Designing a helical minibinder against a Fur family regulator

The site on this Fur family transcriptional regulator from Streptomycetaceae posed a mixed chemical problem. It combined hydrophobic strand residues, a helix face rich in alanine and serine, and exposed charges, many of them acidic. A binder had to cover nonpolar surface without stranding polar groups away from water.

The target sequence: MTTPPDDADLLGRRTAQRVTVLKALTEAHGFVSARTLHASLRASGSHIGLSTVYRTLGALAAADRADVVRTRVGERLFRHRPAAEHRHYLLCRTCGLGMPIDAEDVEFWAERITAASGFSEVEHTVELTGVCPDCRAG

The starting binder, 82 residues forming two helices: SREEDIAFVLRMIRRARRHHAIFMRFQRAQIAEIRRRAHIYGAETARRRVRRLRREMREARRNHRRQMRRYRNQLRELQAQA

Predicted complex (target, then binder):
Amino acid sequence: MTTPPDDADLLGRRTAQRVTVLKALTEAHGFVSARTLHASLRASGSHIGLSTVYRTLGALAAADRADVVRTRVGERLFRHRPAAEHRHYLLCRTCGLGMPIDAEDVEFWAERITAASGFSEVEHTVELTGVCPDCRAG
Amino acid sequence: SREEDIAFVLRMIRRARRHHAIFMRFQRAQIAEIRRRAHIYGAETARRRVRRLRREMREARRNHRRQMRRYRNQLRELQAQA
Repeated sequence: MTTPPDDADLLGRRTAQRVTVLKALTEAHGFVSARTLHASLRASGSHIGLSTVYRTLGALAAADRADVVRTRVGERLFRHRPAAEHRHYLLCRTCGLGMPIDAEDVEFWAERITAASGFSEVEHTVELTGVCPDCRAG
Repeated sequence: SREEDIAFVLRMIRRARRHHAIFMRFQRAQIAEIRRRAHIYGAETARRRVRRLRREMREARRNHRRQMRRYRNQLRELQAQA
């Protein structure tokens, strides 16, 4: 069994700033914008620039280690994706609240389609998007 | 400014509390749905899926406590600069 590369290896080993961004992202509840993540880091006393936050999030997304979605106004929101986990989410497209769903029926369905098709290396993505109760009330 | 940072942290605390409540309500609703449909896929499968969701709820509680500690520490540091 092989272990996926460490997130720090994906960002380059020498940049403490990128590791700090990654830690902040992994601790976020749901999906966050680069601006929100940057503001949180500045509030904690960090001097990391917004450009570093963008570049770090971009690197994670390019490596499939961050999920990326767009709000209705087009702003990109990010959530860290642990390499060892395949999760499906119910996502608020307004605020980025992401809730993992029990999608085991989807996994069984995908397995059956794969077996019937004869295809190999099948991948799938399933996400539900909507507006959370907090955003709907407001 | 310090006041803007304090306001931001307070907003994040309120948001985190609201989101956590929504998250936990949803997880409980999923458990109820799995149990309601247990006759479709069997009791053993239903119990396994519920255990997974309960594990996620425990993890979410731990993560929420850590997040709230971090925000409260940030708030304390900002207020001490007065």

All structures and outcomes here were computed, and none was checked by experiment. Each mutant was made from the best design so far and compared with it.

1. Relative to the starting design, changing binder Phe8 to Leu, Arg49 to His, Arg70 to His and Tyr71 to Gln made the predicted interaction far weaker. Phe8 had rested on target Ala39 and Ser40, while Tyr71 only grazed Ser40. Arg49 had formed salt bridges with target Asp102, Glu104 and Asp105, and Arg70 with Glu27. Histidine is shorter and mostly uncharged, but the mutant could not be placed reliably on the target, so the cause remained uncertain. The starting design was kept.

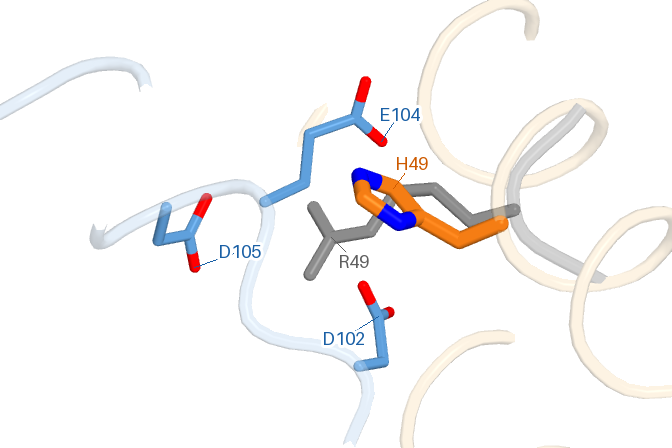
Binder Arg49 to His, overlaid on the earlier pose near target Asp102, Glu104 and Asp105, with the old side chain gray, the new one orange and target residues blue. Here and below, any dashes link polar atoms that lie close in one sampled model; some don't hold up in repeat predictions, and the text doesn't count them.

2. The predicted consequence of changing binder Arg18 to Gln, Ile34 to Arg, Glu59 to Arg and Arg70 to Asn was greatly weakened binding. Arg18 had paired with target Asp134 and Arg70 with Glu27; Ile34 had leaned on target Asp102, and Glu59 had no lasting partner. Removing charge pairs may have hurt, but no trustworthy pose emerged to show it. The replacements were discarded.

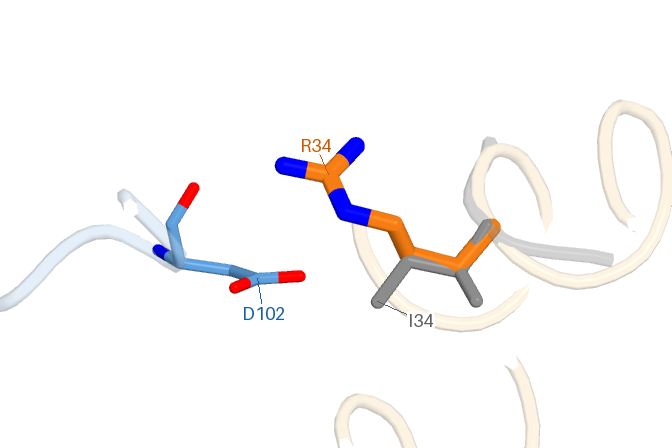
Binder Ile34 to Arg, overlaid on the earlier pose beside target Asp102.

3. With Met12 to Phe and Gln74 to His installed, the design was predicted to be a superior binder. In the first helix, Met12 had made no stable contact, whereas Phe12 covered target Ala39, Ser40 and Ala43. In the second, His74 kept the glutamine's contact with target Ser44 and added Gly45. Small side chains leave a helix face open to flat rings, which may explain the gain, though neither replacement was tested alone. This became the best design so far.

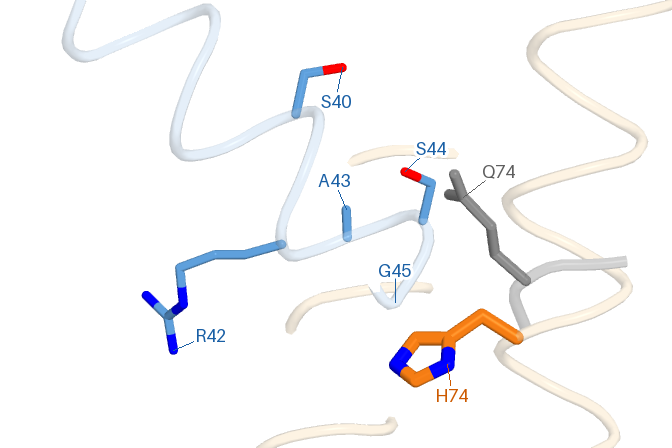
Binder Gln74 to His, with target Ser40, Arg42, Ala43, Ser44 and Gly45.

4. Changing binder Arg49 to Asn, Arg52 to Leu, Arg66 to Asn and Arg70 to Gly left the modelled interaction about as strong as in the best design so far. Position 49 lost its salt bridges to target Asp102 and Asp105, and position 70 its bridge to Glu27. Leu52 lost a faint contact with target Glu104, and Asn66 only brushed Glu27. Binder Tyr41 and Thr45 reached target Glu104, with Tyr41 also hydrogen bonding to Asp105, perhaps compensating. Exposed salt bridges often contribute little because water competes for both partners. The mutant was not kept.

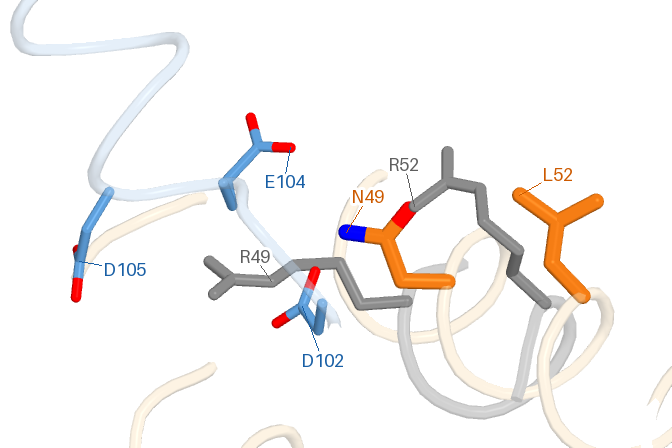
Binder Arg49 to Asn and Arg52 to Leu, with target Asp102, Glu104 and Asp105.

5. Changing binder Glu56 to Asp strengthened predicted binding. In the second helix, Glu56 had paired with target Arg87 and touched Pro100, but also lay near the like charge of Glu85. Aspartate, one methylene shorter, kept the favorable contacts without that close approach, a plausible source of the gain. Binder Arg52 also settled against target Arg87, despite their shared charge. Asp56 was carried forward.

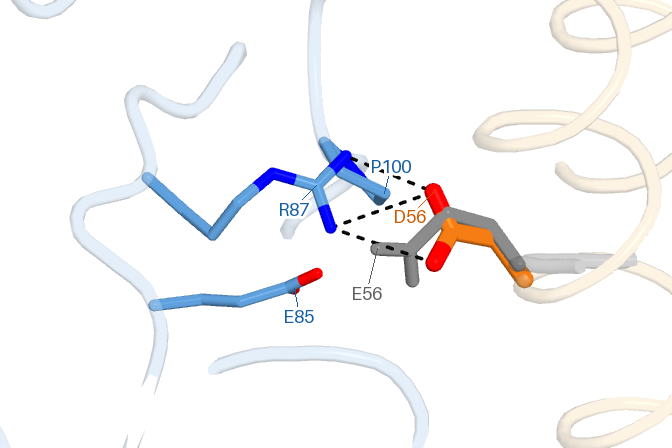
Binder Glu56 to Asp, with target Glu85, Arg87 and Pro100.

6. With Phe8 to Leu installed, the design was expected to be an equivalent binder. Leucine still lay against target Arg42 and Ala43 but no longer reached Ala39, suggesting that a smaller hydrophobic group sufficed. Binder Phe12 gained target Thr36, binder His19 moved from target Asp134 to His29, and binder Gln27 hydrogen bonded to the target's Pro100 backbone. Phe8 stayed for now.

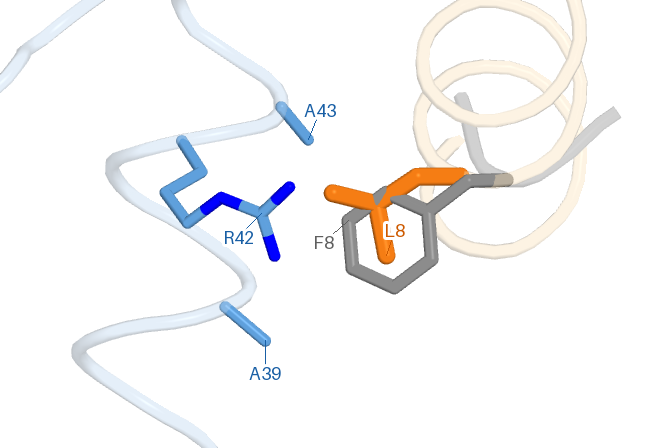
Binder Phe8 to Leu, with target Ala39, Arg42 and Ala43.

7. Relative to the best design so far, changing binder Val9 to Gly and Thr45 to Ser made the predicted interaction neither stronger nor weaker. Glycine gave up valine's contact with target Ala43, while serine, like threonine, only skimmed Glu104. Binder Gln67 gained a hydrogen bond to the target's Glu27 backbone. Neither original side chain appeared essential, but both were retained.

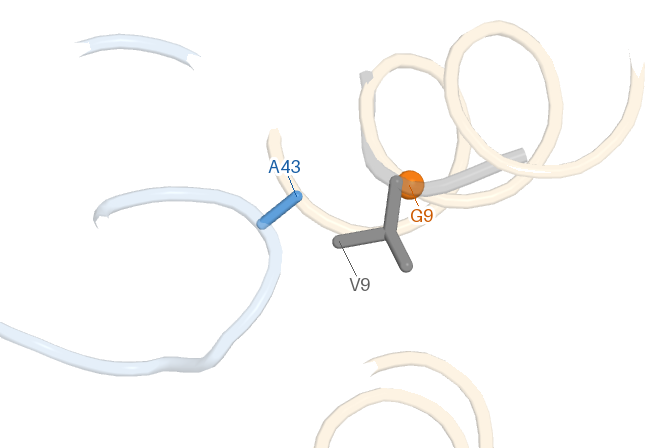
Binder Val9 to Gly, beside target Ala43.

8. The computed consequence of changing binder Arg66 to Ser was preserved binding. Arginine had hardly reached target Glu27, whereas the serine hydrogen bonded to Lys23 and Glu27. A hydroxyl can both donate and accept, which suits such mixed charges. Binder Arg70 lost contact with target Ser44, however, and with no net gain the mutant was set aside.

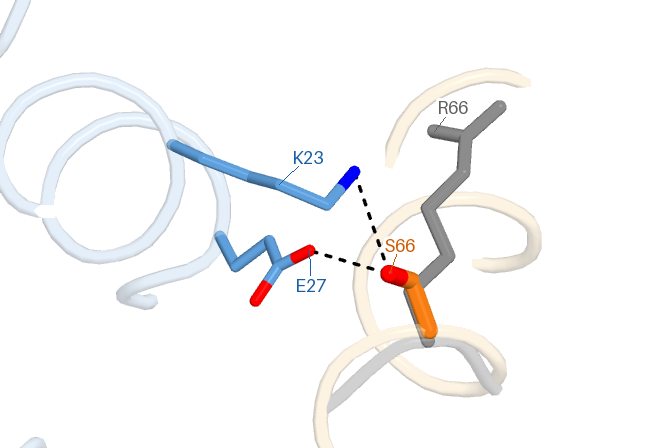
Binder Arg66 to Ser, with target Lys23 and Glu27.

9. With Phe8 to Ala, Phe12 to Met, His19 to Arg and His74 to Tyr installed, the design was predicted to be an inferior binder. Ala8 lost its hold on the target helix, and Met12 no longer covered target Ala39. Arg19 stayed on target Leu97 but traded a hydrogen bond to Asp134 for one to the His29 backbone. Tyr74 touched the same residues as histidine. Thinner coverage of the helix was a reasonable suspect, though not an isolated one. None was adopted.

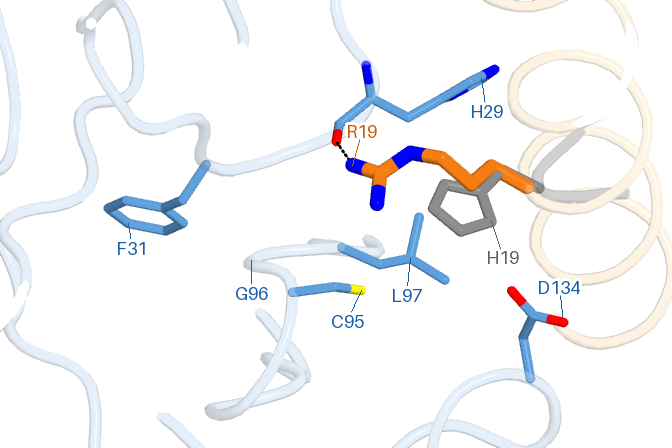
Binder His19 to Arg, with target His29, Phe31, Cys95, Gly96, Leu97 and Asp134.

10. Against the best design so far, changing binder Ile34 to Val and Asp56 to Glu made the modelled interaction far weaker. Valine scarcely reached target Asp102, where isoleucine had packed. Glu56 still touched target Pro100 but lacked the salt bridge to Arg87, and binder Ile22 lost target Met99. The result fitted a preference for Asp56, although the earlier crowding with target Glu85 was not seen and valine may have shared the blame. Both replacements were dropped.

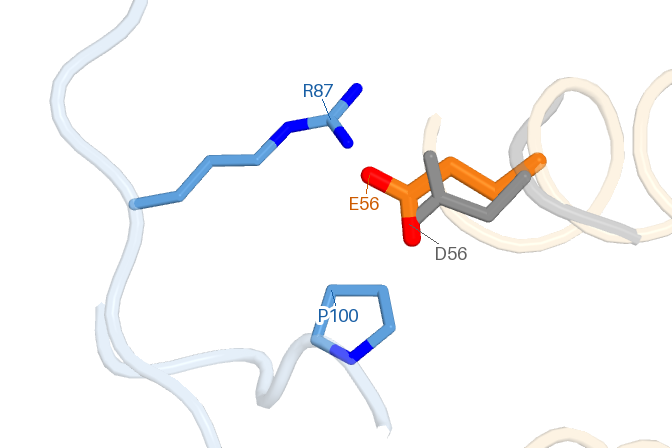
Binder Asp56 to Glu, with target Arg87 and Pro100.

11. Changing binder Phe8 to Leu and Arg36 to Ala preserved predicted binding. Leu8 again sat on target Arg42 and Ala43, with the same surrounding shifts as in mutant 6. Position 36 had no persistent target contact with either side chain, consistent with its truncation costing nothing. The best design so far stood.

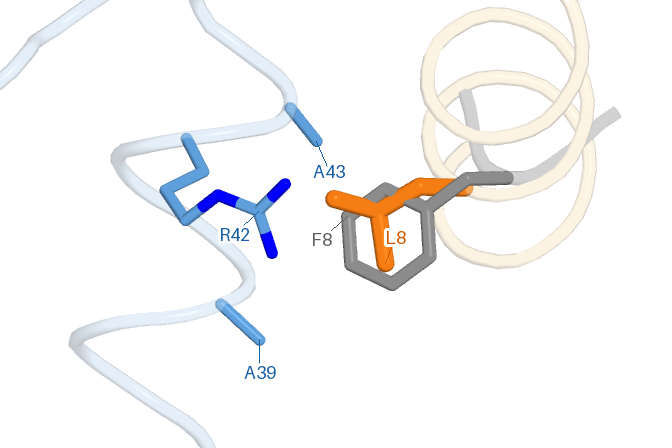
Binder Phe8 to Leu, with target Ala39, Arg42 and Ala43.

12. With Gln30 to Val and Gln67 to Arg installed, the design was expected to be an inferior binder. Gln30 had hydrogen bonded to the target backbone at Pro100 and Asp102 and lain against Ile101. Valine has no side-chain amide and only grazed Asp102. Arg67 improved on glutamine's marginal contacts by bonding to the target's Glu27 backbone, so the loss at position 30 seemed the likelier cause. The mutant was rejected.

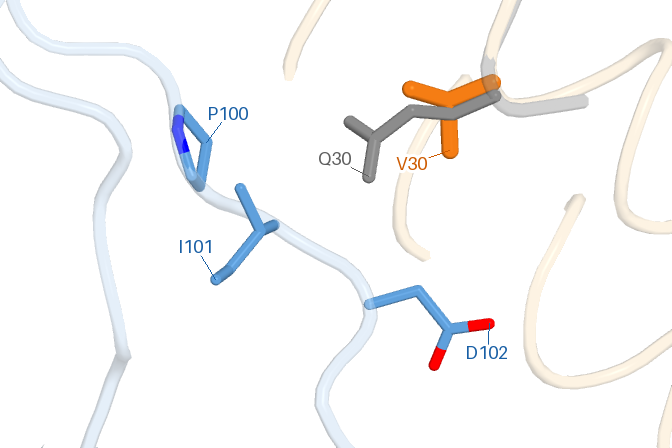
Binder Gln30 to Val, with target Pro100, Ile101 and Asp102.

13. Relative to the best design so far, changing binder Phe8 to Leu, Ile22 to Leu, Arg36 to Ala and Arg66 to Ser made the predicted interaction stronger. Leu22 kept target Leu97, Pro133 and Asp134 while exchanging Met99 for Cys132. Leu8 behaved as before, Ala36 stayed clear of the target, and Ser66 bonded to target Glu27. Those three had been neutral earlier, pointing toward Leu22, whose branching may fit this patch better and favors a helix. It was never tested alone, however, so the combination may have mattered. All four were carried forward.

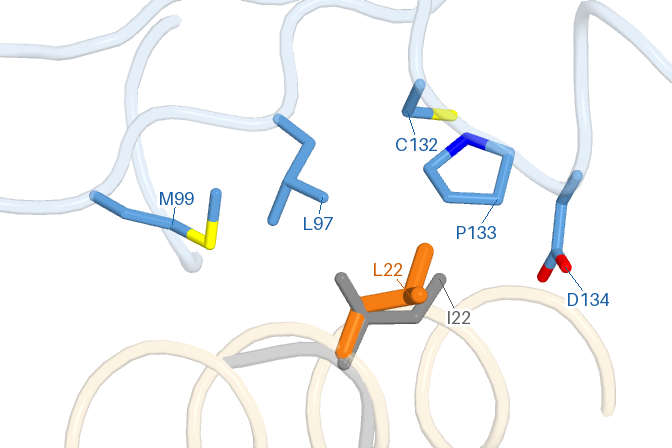
Binder Ile22 to Leu, with target Leu97, Met99, Cys132, Pro133 and Asp134.

14. The predicted consequence of changing binder Arg37 to Lys and Gln79 to Arg was essentially unchanged binding. Lysine did not maintain arginine's salt bridge to target Asp105, and position 79 remained out of contact. Binder Arg18 also lost its bridge to target Asp134, again suggesting that some charge pairs were dispensable. Neither replacement was kept.

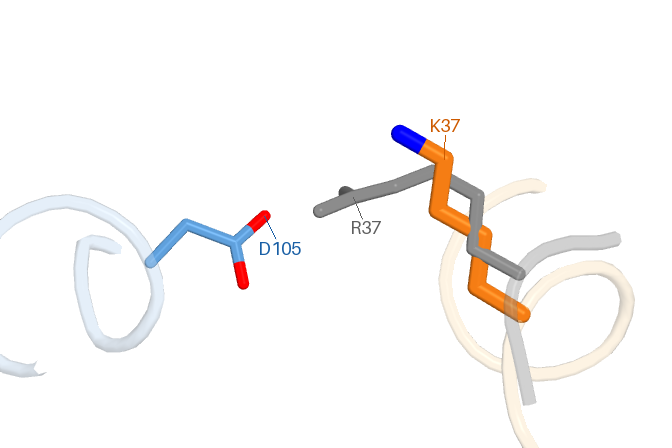
Binder Arg37 to Lys, beside target Asp105.

15. With Leu8 to Glu and Ser66 to Asp installed, the design was predicted to be an inferior binder. Glu8 lost leucine's packing on target Arg42 and Ala43 and only brushed Ala39. Asp66 gained a salt bridge to target Lys23 but placed a negative charge beside Glu27, where serine had hydrogen bonded. Lost packing, repulsion or both could have been responsible. Leu8 and Ser66 stayed.

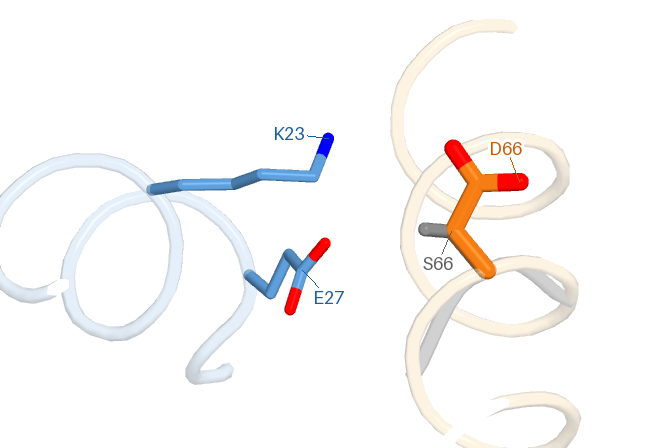
Binder Ser66 to Asp, with target Lys23 and Glu27.

16. Compared with the best design so far, changing binder His39 to Gly left the computed interaction much the same. Neither residue engaged the target, so the interface had little to lose, although glycine generally destabilizes helices. His39 was retained.

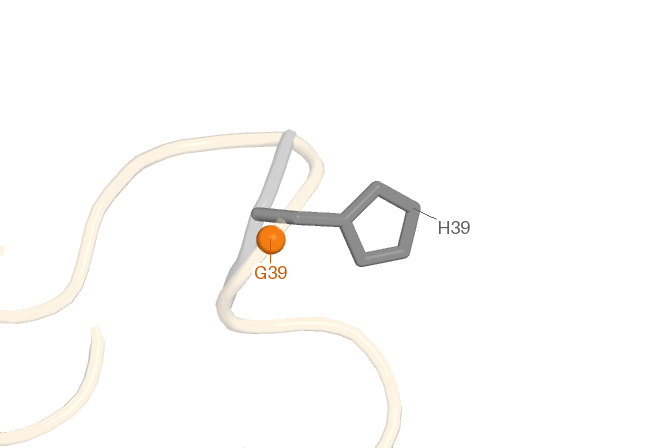
Binder His39 to Gly, with no target residue close enough to draw.

Mutant 13 was the best overall, predicted to bind far better than the start, with a confidently modelled interface. It carried Leu8, Phe12, Leu22, Ala36, Asp56, Ser66 and His74.

Its sequence: SREEDIALVLRFIRRARRHHALFMRFQRAQIAEIRARAHIYGAETARRRVRRLRRDMREARRNHRSQMRRYRNHLRELQAQA

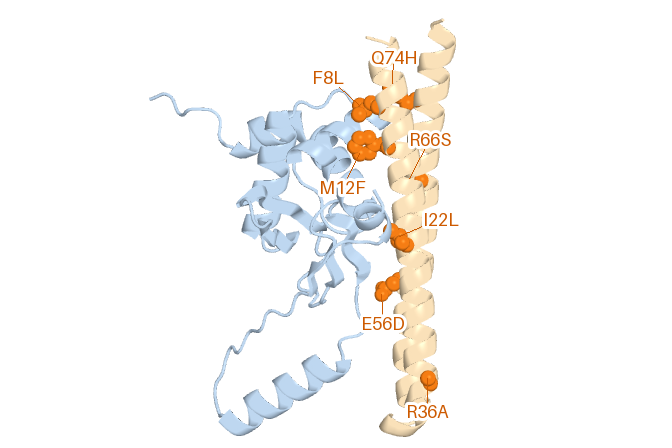
The final complex, with the target pale blue, the binder pale orange and side chains that differ from the start as orange spheres.

Taken together, the predictions favored broad coverage of the target helix and adjoining loop from Thr36 to Gly45, using Leu or Phe at binder position 8 and the rings of Phe12 and His74. They also favored hydrophobic packing by binder Leu22 near target Leu97 and Pro133. Binder Phe23 and Phe26 lay on target Met99 and its neighbors, though neither was varied.

Among polar contacts, the predictions favored binder Gln30 against the target backbone at Pro100 and Asp102, and the short Asp56 beside target Arg87, while a neutral Ser66 was accommodated near target Glu27. Several arginine salt bridges appeared expendable. The changes to avoid, mostly inferred from combined replacements, were Ala or Glu at binder position 8, Met at 12, Val at 30, Val or Arg at 34, Glu at 56 and Asp at 66.